# Reading a minibinder interface, mutation by mutation

The target, UPF0342 protein H0A61_02728 from Clostridia: MSVYDKAHELARALSQCSEYKNYKRALDRIKGDEKAKEMFLDFRKKQLEIQMDQISGKDTGEKMKQLENLYQVLSYNDDLKNLLEAEAKFATLVADIQGILSKAMDLDLKD

The starting design, a 75-residue minibinder: MKKSDEEEEEFKKILLEFMLFLLDYAEEHGDHRAAARLIIQLIQFLRSDDPDDAFFVAIFLLNILRQLIKKQRKQ

Backbone model:
């Protein structure tokens, strides 16, 4: 069995796991709600901008306040709150798998 | 066209710009692991018209960003 066969097995396991399915269902719920979708996209954009600013050495205090306020607004929508929670669990799983692969292949000697 | 569809297309453009910026950053700092991961995500993003792929790519991008920020802080 080739490395490529094992990679496809991993991809299949990921697509079938509860973390992925919960995230996908939560995402599908907000896609039919135009306002919720706009709010989620705006939240994600701000999140990315903050991390880009952090790596660039910029001050993020004002943007962090805006993100926290937006998060509170999102949390009043049960579907958006569920999406953010499901995303956190799925992102943790993805990070764990990336860590396993890095360790196994000795690609991250200075983690 | 729905307003949220316009926001989604703008989000895809922003994702592309962020991936290209991070690729340059990773190469400039000699972080070949991060660069390889970004190249893979960029190729997958450019080959796909599925809107859900943009949401998934954003998760991977956030994970890469967190790792790069941690490395910067450890220095």

The site is largely helical. Binder helices 1 and 3 lie against a nonpolar stretch of the target that includes Leu41, Leu48, Met52 and Ile55, while acidic binder residues pair with target Lys24, Lys31 and Lys37. All structures and binding changes here come from computer prediction, not from experiments.

Each mutant is compared with the template, the best design up to that point. The starting design is the first template.

## Leucine 62 to proline

Binder Leu62, in helix 3, rests against target Arg44, Gln47 and Leu48. Is the proline mutant a weaker or stronger partner for the target?

Weaker, the prediction says, and the template stays. The mutant cannot be placed on the target with confidence. Proline lacks the backbone NH that a helix needs for hydrogen bonding, so it probably disturbs helix 3 as well as removing leucine's packing.

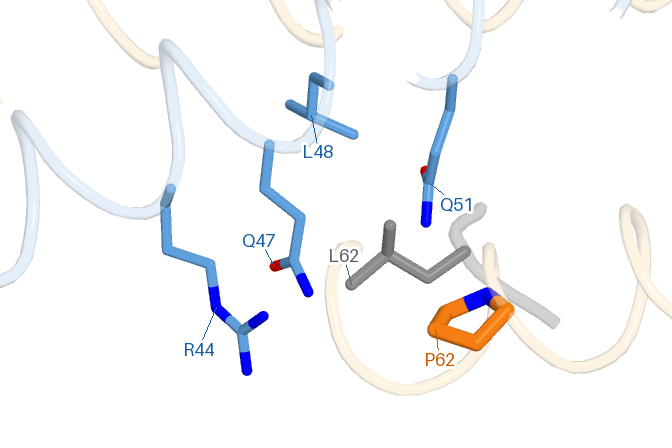
Leucine 62 to proline beside target Arg44, Gln47, Leu48 and Gln51, with the old side chain gray, the new one orange and target residues blue. Only one of the repeated predictions is pictured each time, with dashes for its possible hydrogen bonds; the text follows the consensus of the predictions, so the two can differ.

## Phenylalanine 60 to glutamine

Binder Phe60, in helix 3, contacts target Val94. What does glutamine here do to affinity?

It raises predicted affinity greatly, and this mutant becomes the template. Gln60 only grazes target Val94 and Gln98. Elsewhere, binder Lys2, Phe11 and Leu22 gain contacts with target Glu34, Lys45 and Ile55 respectively, while binder Ile59 leaves target Phe90. Removing the bulky ring may let the binder settle better overall, though the local contacts do not explain so large a gain.

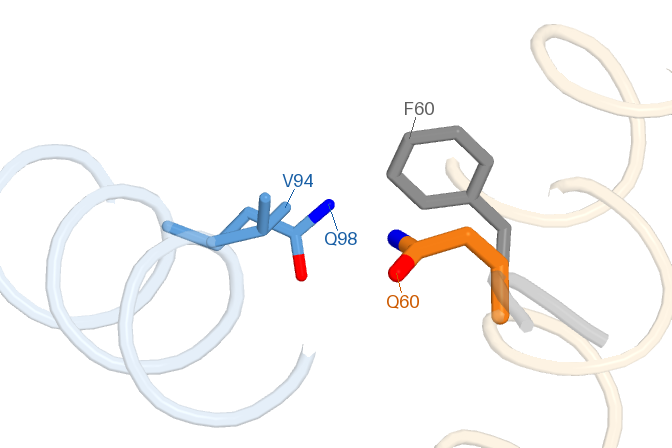
Phenylalanine 60 to glutamine, with target Val94 and Gln98.

## Leucine 65 to methionine

Binder Leu65, in helix 3, sits against target Gln51, Met52 and Ile55. What is the effect of methionine on binding?

Positive, as modelled, so the mutation joins the template. Met65 keeps those partners and also reaches target Leu48, and binder Arg66 gains a backbone hydrogen bond to target Gln51. The longer, flexible side chain probably fills this nonpolar patch better than branched leucine.

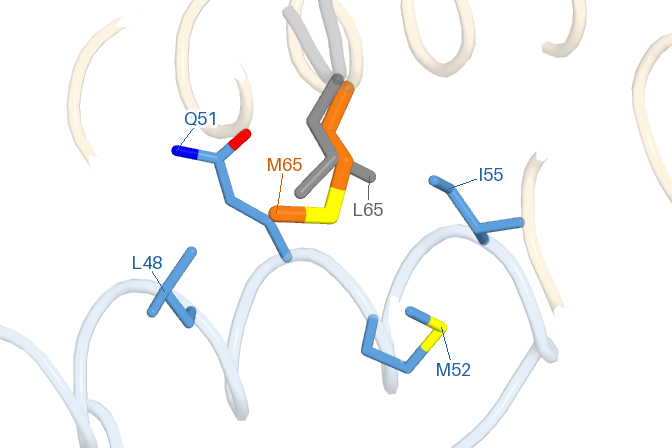
Leucine 65 to methionine, with target Leu48, Gln51, Met52 and Ile55.

## Phenylalanine 55 to tyrosine

Binder Phe55, in helix 3, lies against target Leu27, Phe40 and Leu41. Does tyrosine make a weaker or stronger partner?

Neither, by the prediction, and Phe55 stays. Tyr55 keeps the same neighbors and adds target Lys31, while binder Arg33 loses touch with target Leu109. The shared ring seems to do the work, with the hydroxyl merely tolerated.

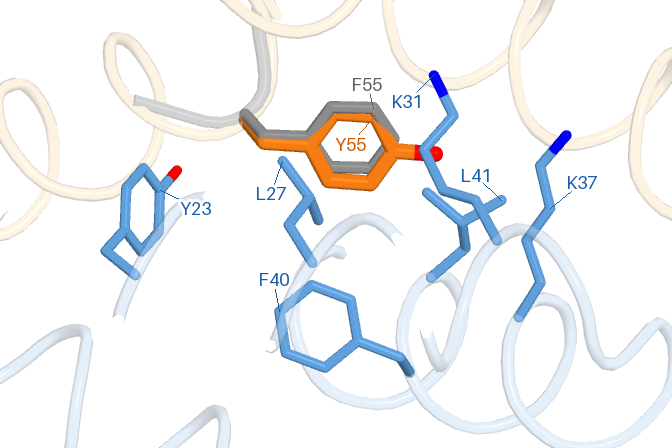
Phenylalanine 55 to tyrosine, with target Tyr23, Leu27, Lys31, Lys37, Phe40 and Leu41.

## Aspartate 53 to alanine and leucine 68 to valine

Both positions are in binder helix 3. Asp53 has no lasting target contact, and Leu68 touches target Ile55. What does the pair do to affinity?

It raises computed affinity, and both mutations enter the template. Ala53 also stays clear of the target, Val68 still touches target Ile55, and binder Leu22 loses target Met52. These contacts do not explain the gain. Alanine favors a helix more than aspartate does, which may help, but neither mutation can be credited alone.

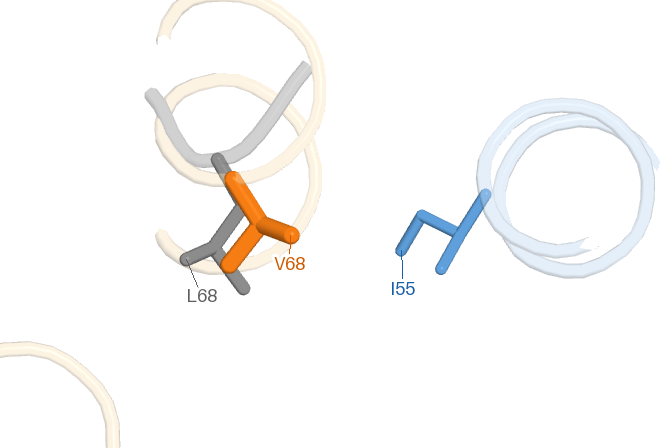
Leucine 68 to valine, with target Ile55.

## Leucine 62 to proline in the updated template

Binder Leu62 now contacts target Gln51 as well as Arg44, Gln47 and Leu48. How does proline affect binding in this setting?

The predicted effect is strongly negative, and the template stands. Pro62 merely brushes target Gln51, and nearby binder Ala58 loses target Arg44. Binder Ile14 and Leu15 pick up target Leu48, but this apparently cannot make up for the lost packing and a strained helix.

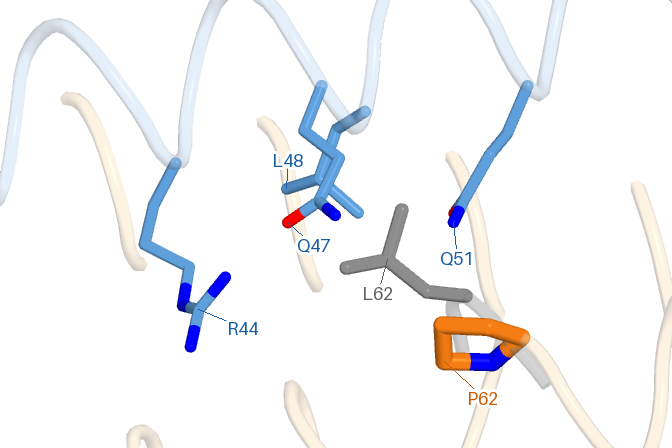
Leucine 62 to proline, with target Arg44, Gln47, Leu48 and Gln51.

## Phenylalanine 18 to glutamine and leucine 62 to asparagine

Binder Phe18, in helix 1, covers target Leu48, Glu49 and Met52, and binder Leu62 meets Leu48 from helix 3. Is this double mutant a weaker or stronger partner?

Much weaker, in the prediction, so neither mutation is kept. Gln18 retains target Leu48 and Met52 but loses Glu49. Asn62 trades leucine's packing for a hydrogen bond to target Gln51. Polar amides are probably poor cover for the surface around target Leu48, although this mutant cannot separate their effects.

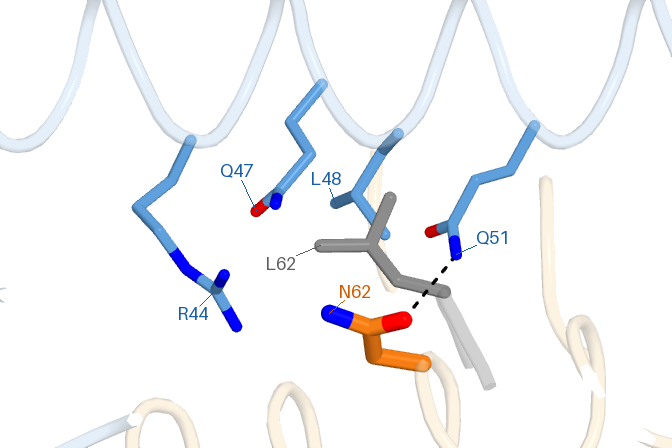
Leucine 62 to asparagine, with target Arg44, Gln47, Leu48 and Gln51.

## Isoleucine 14 to phenylalanine and leucine 62 to proline

Binder Ile14, in helix 1, touches target Lys45, while binder Leu62 spans target Arg44, Gln47, Leu48 and Gln51. What do these mutations do to affinity?

They sharply reduce predicted affinity, and the template is unchanged. Phe14 extends to target Leu48 and Glu49, but Pro62 keeps only Leu48. Binder Glu10 also loses its salt bridge to target Lys45. Proline is the likely cause, since it produces a large predicted loss by itself.

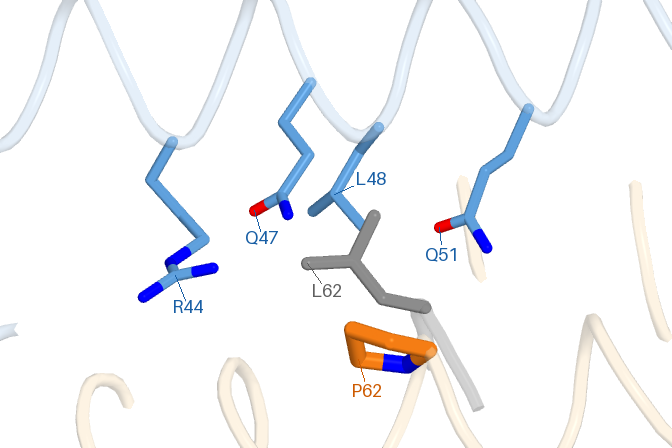
Leucine 62 to proline in the double mutant, with target Arg44, Gln47, Leu48 and Gln51.

## Asparagine 63 to arginine

Binder Asn63, in helix 3, makes only glancing contact with target Ala91. What is the effect of arginine on binding?

Strongly negative, as computed, so Asn63 stays. No reliable bound arrangement emerges, leaving no new contacts to interpret. A long, charged side chain may be awkward to fit here, but that is conjecture.

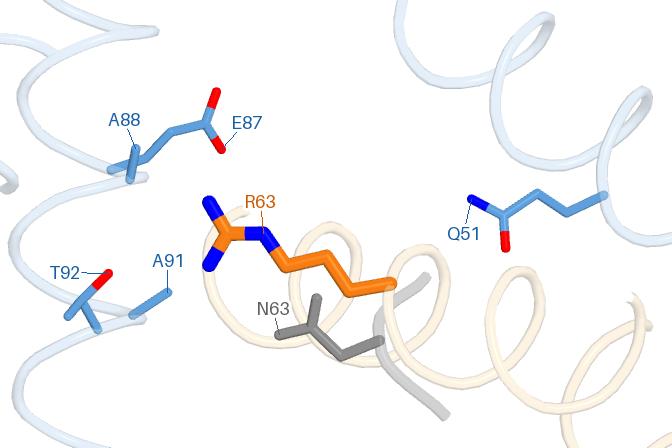
Asparagine 63 to arginine, overlaid on the template's pose, with target Gln51, Glu87, Ala88, Ala91 and Thr92.

## Tyrosine 25 to histidine and leucine 62 to proline

Binder Tyr25, in helix 1, leans on target Ile55, and binder Leu62 packs around target Leu48. Does replacing both give a weaker or stronger partner?

A far weaker one is predicted, and both mutations are dropped. His25 still meets target Ile55, whereas Pro62 scarcely reaches target Gln51 and loses the rest. Proline could account for the whole decline, so little can be concluded about histidine.

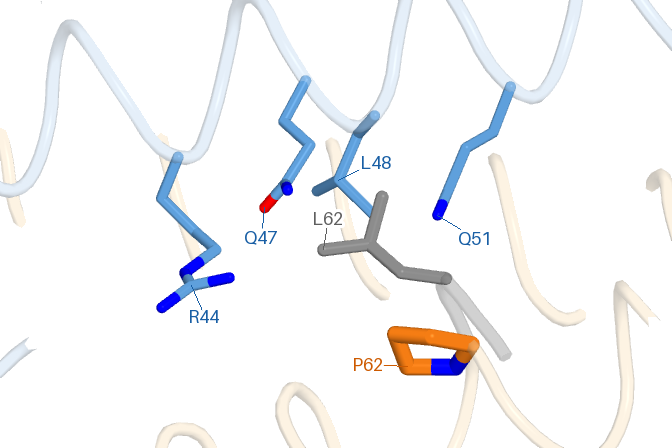
Leucine 62 to proline in the His25 mutant, with target Arg44, Gln47, Leu48 and Gln51.

## Glutamate 8 to glutamine and aspartate 52 to methionine

Binder Glu8, in helix 1, forms a salt bridge with target Lys37. Binder Asp52, in helix 3, pairs with target Lys24 and Lys31, touches Leu27 and sits near the like-charged Asp28. What does neutralizing both do to affinity?

It greatly lowers predicted affinity, and the template stays. The mutant's position on the target is uncertain. The salt bridges probably help orient the binder, outweighing any repulsion from target Asp28, but which acid matters more is unresolved.

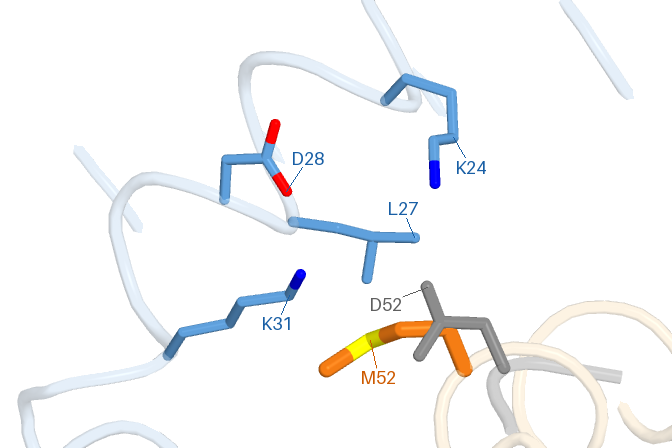
Binder aspartate 52 to methionine, with target Lys24, Leu27, Asp28 and Lys31.

## Arginine 66 to serine

Binder Arg66, in helix 3, has a backbone hydrogen bond with target Gln51. How does serine affect binding?

The modelled effect is neutral, and Arg66 is retained. Ser66 hardly contacts target Gln51, and the salt bridge from binder Glu10 to target Lys45 disappears. Neither interaction seems essential.

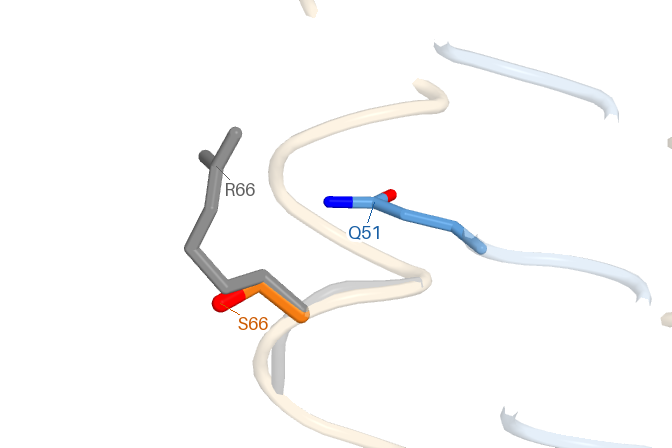
Arginine 66 to serine, with target Gln51.

## Alanine 58 to serine

Binder Ala58, in helix 3, tucks against target Arg44. Is the serine mutant a weaker or stronger partner?

Apparently neither, going by the prediction, so Ala58 remains. Ser58 keeps the contact and adds a hydrogen bond to target Arg44, while binder Ile59 loses target Tyr23. The new bond may only repay the cost of taking the hydroxyl out of water.

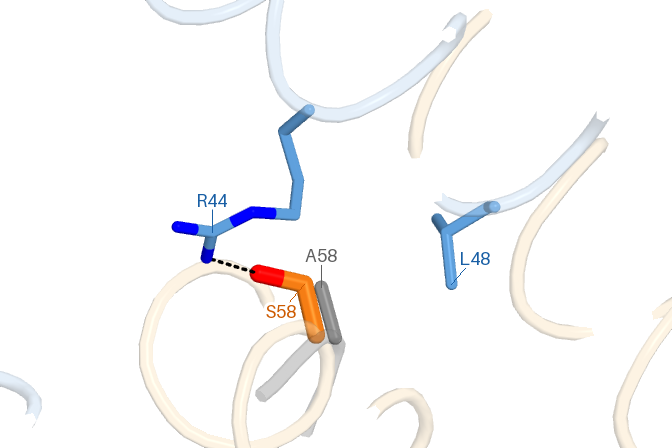
Alanine 58 to serine, with target Arg44 and Leu48.

## Isoleucine 14 to phenylalanine and phenylalanine 18 to glutamine

In binder helix 1, Ile14 touches target Lys45, and Phe18 covers target Leu48, Glu49 and Met52. What do the two mutations do to affinity?

They leave predicted affinity about the same and are not carried forward. Gln18 keeps only target Met52, while Phe14 takes over target Leu48 and Glu49 alongside Lys45. A ring one helical turn away plausibly stands in for the one removed. The result also points to Asn62 in the earlier Gln18 mutant's decline, though that mutant lacked Phe14.

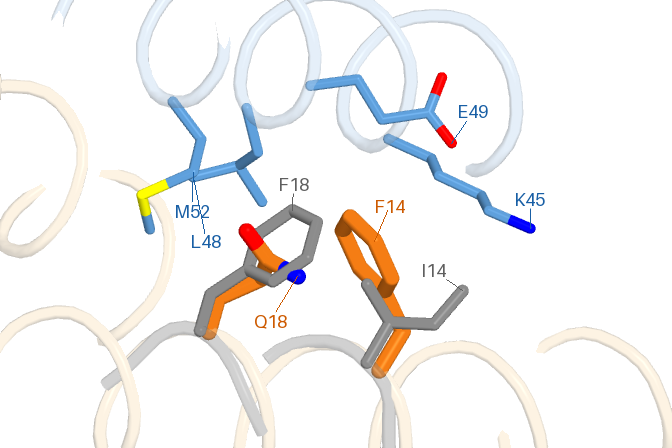
Isoleucine 14 to phenylalanine and phenylalanine 18 to glutamine, with target Lys45, Leu48, Glu49 and Met52.

## Phenylalanine 55 to tyrosine in the updated template

Binder Phe55 still rests on target Leu27, Phe40 and Leu41. What is tyrosine's effect on binding now that Ala53 and Val68 are present?

Neutral again, as predicted for the earlier template, and Phe55 stays. Tyr55 preserves the packing and adds target Lys31, suggesting that either ring suits this spot.

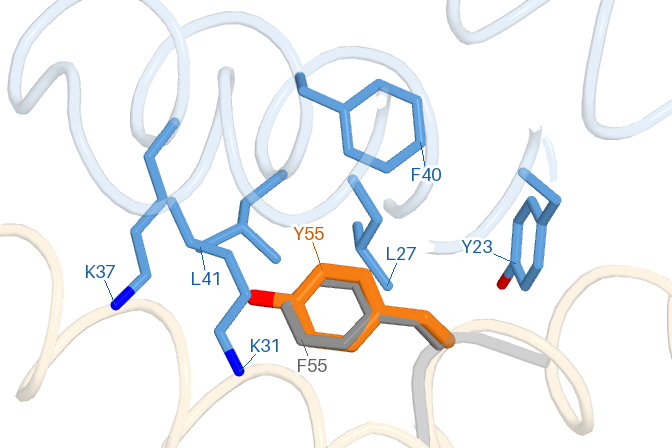
Phenylalanine 55 to tyrosine, with target Tyr23, Leu27, Lys31, Lys37, Phe40 and Leu41.

## Phenylalanine 21 to methionine

Binder Phe21, in helix 1, lies against target Met52. Does methionine make a weaker or stronger partner?

Much weaker, by computation, so the template holds. Met21 touches both target Met52 and Ile55, but binder Phe18 loses target Glu49 and binder Leu61 loses target Leu48. The local contacts do not explain the drop. The rigid ring may brace the binder's helices in a way that flexible methionine cannot.

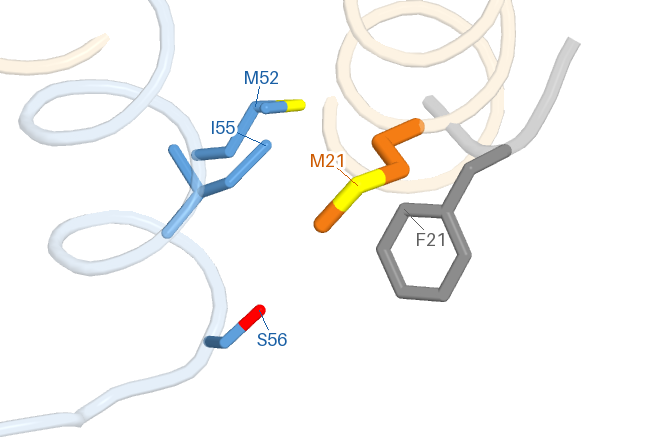
Phenylalanine 21 to methionine, with target Met52, Ile55 and Ser56.

## Isoleucine 14 to phenylalanine and asparagine 63 to arginine

Binder Ile14 contacts target Lys45, and binder Asn63 skims target Ala91. What does this pairing do to affinity?

It reduces predicted affinity, and the template is kept. Phe14 again spreads over target Lys45, Leu48 and Glu49. Arg63 now packs against target Ala91 and hydrogen bonds to Thr92, while binder Phe18 and Leu22 lose target Glu49 and Ile55 respectively. The decline is milder than with Arg63 alone, so Phe14 may partly offset a costly arginine.

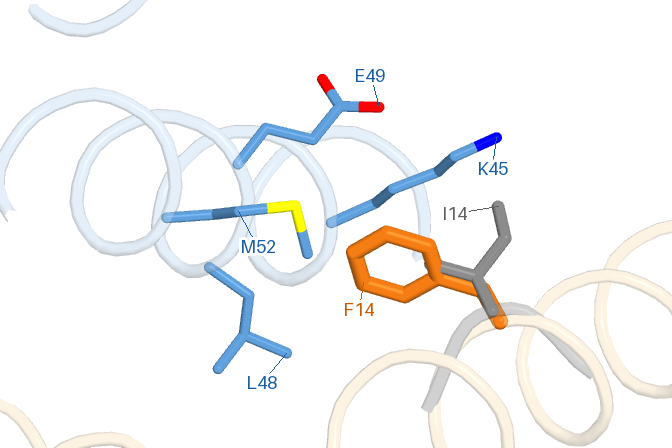
Isoleucine 14 to phenylalanine, with target Lys45, Leu48, Glu49 and Met52.

## The resulting design

The best design carries aspartate 53 to alanine, phenylalanine 60 to glutamine, leucine 65 to methionine and leucine 68 to valine. It is predicted to bind far better than the starting design, and its interface is modelled with confidence.

Its sequence: MKKSDEEEEEFKKILLEFMLFLLDYAEEHGDHRAAARLIIQLIQFLRSDDPDAAFFVAIQLLNIMRQVIKKQRKQ

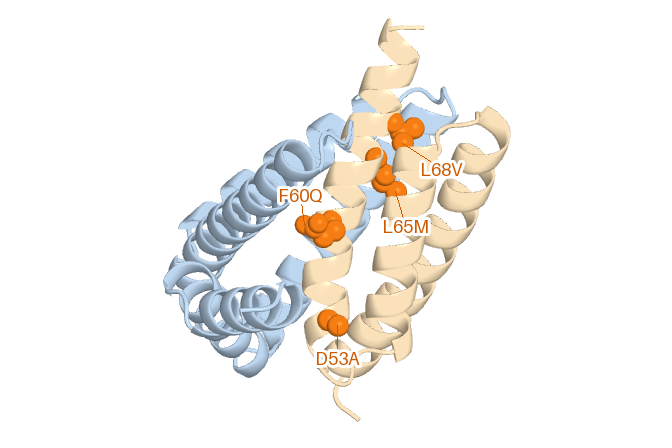
The whole final complex, with the target pale blue, the binder pale orange and side chains that differ from the start as orange spheres.

## What this target wants

The predictions favor nonpolar cover over target Leu48, Met52 and Ile55. On the binder, that means leucine at 62, methionine over leucine at 65, phenylalanine over methionine at 21, and a ring at 18 or possibly 14. Either phenylalanine or tyrosine at binder position 55 suits target Leu27, Phe40 and Leu41.

Around that core, they favor glutamine over phenylalanine at binder position 60, Ala53 and Val68 as a pair, and keeping binder Glu8 and Asp52 opposite the target's lysines. Binder positions 58 and 66 each tolerate serine.

The predictions argue against proline at 62, probably asparagine there too, arginine at 63, and removing the acids at 8 and 52 together. An added contact or hydrogen bond does not by itself mean better predicted binding, so judge each mutation by its effect on the whole interface.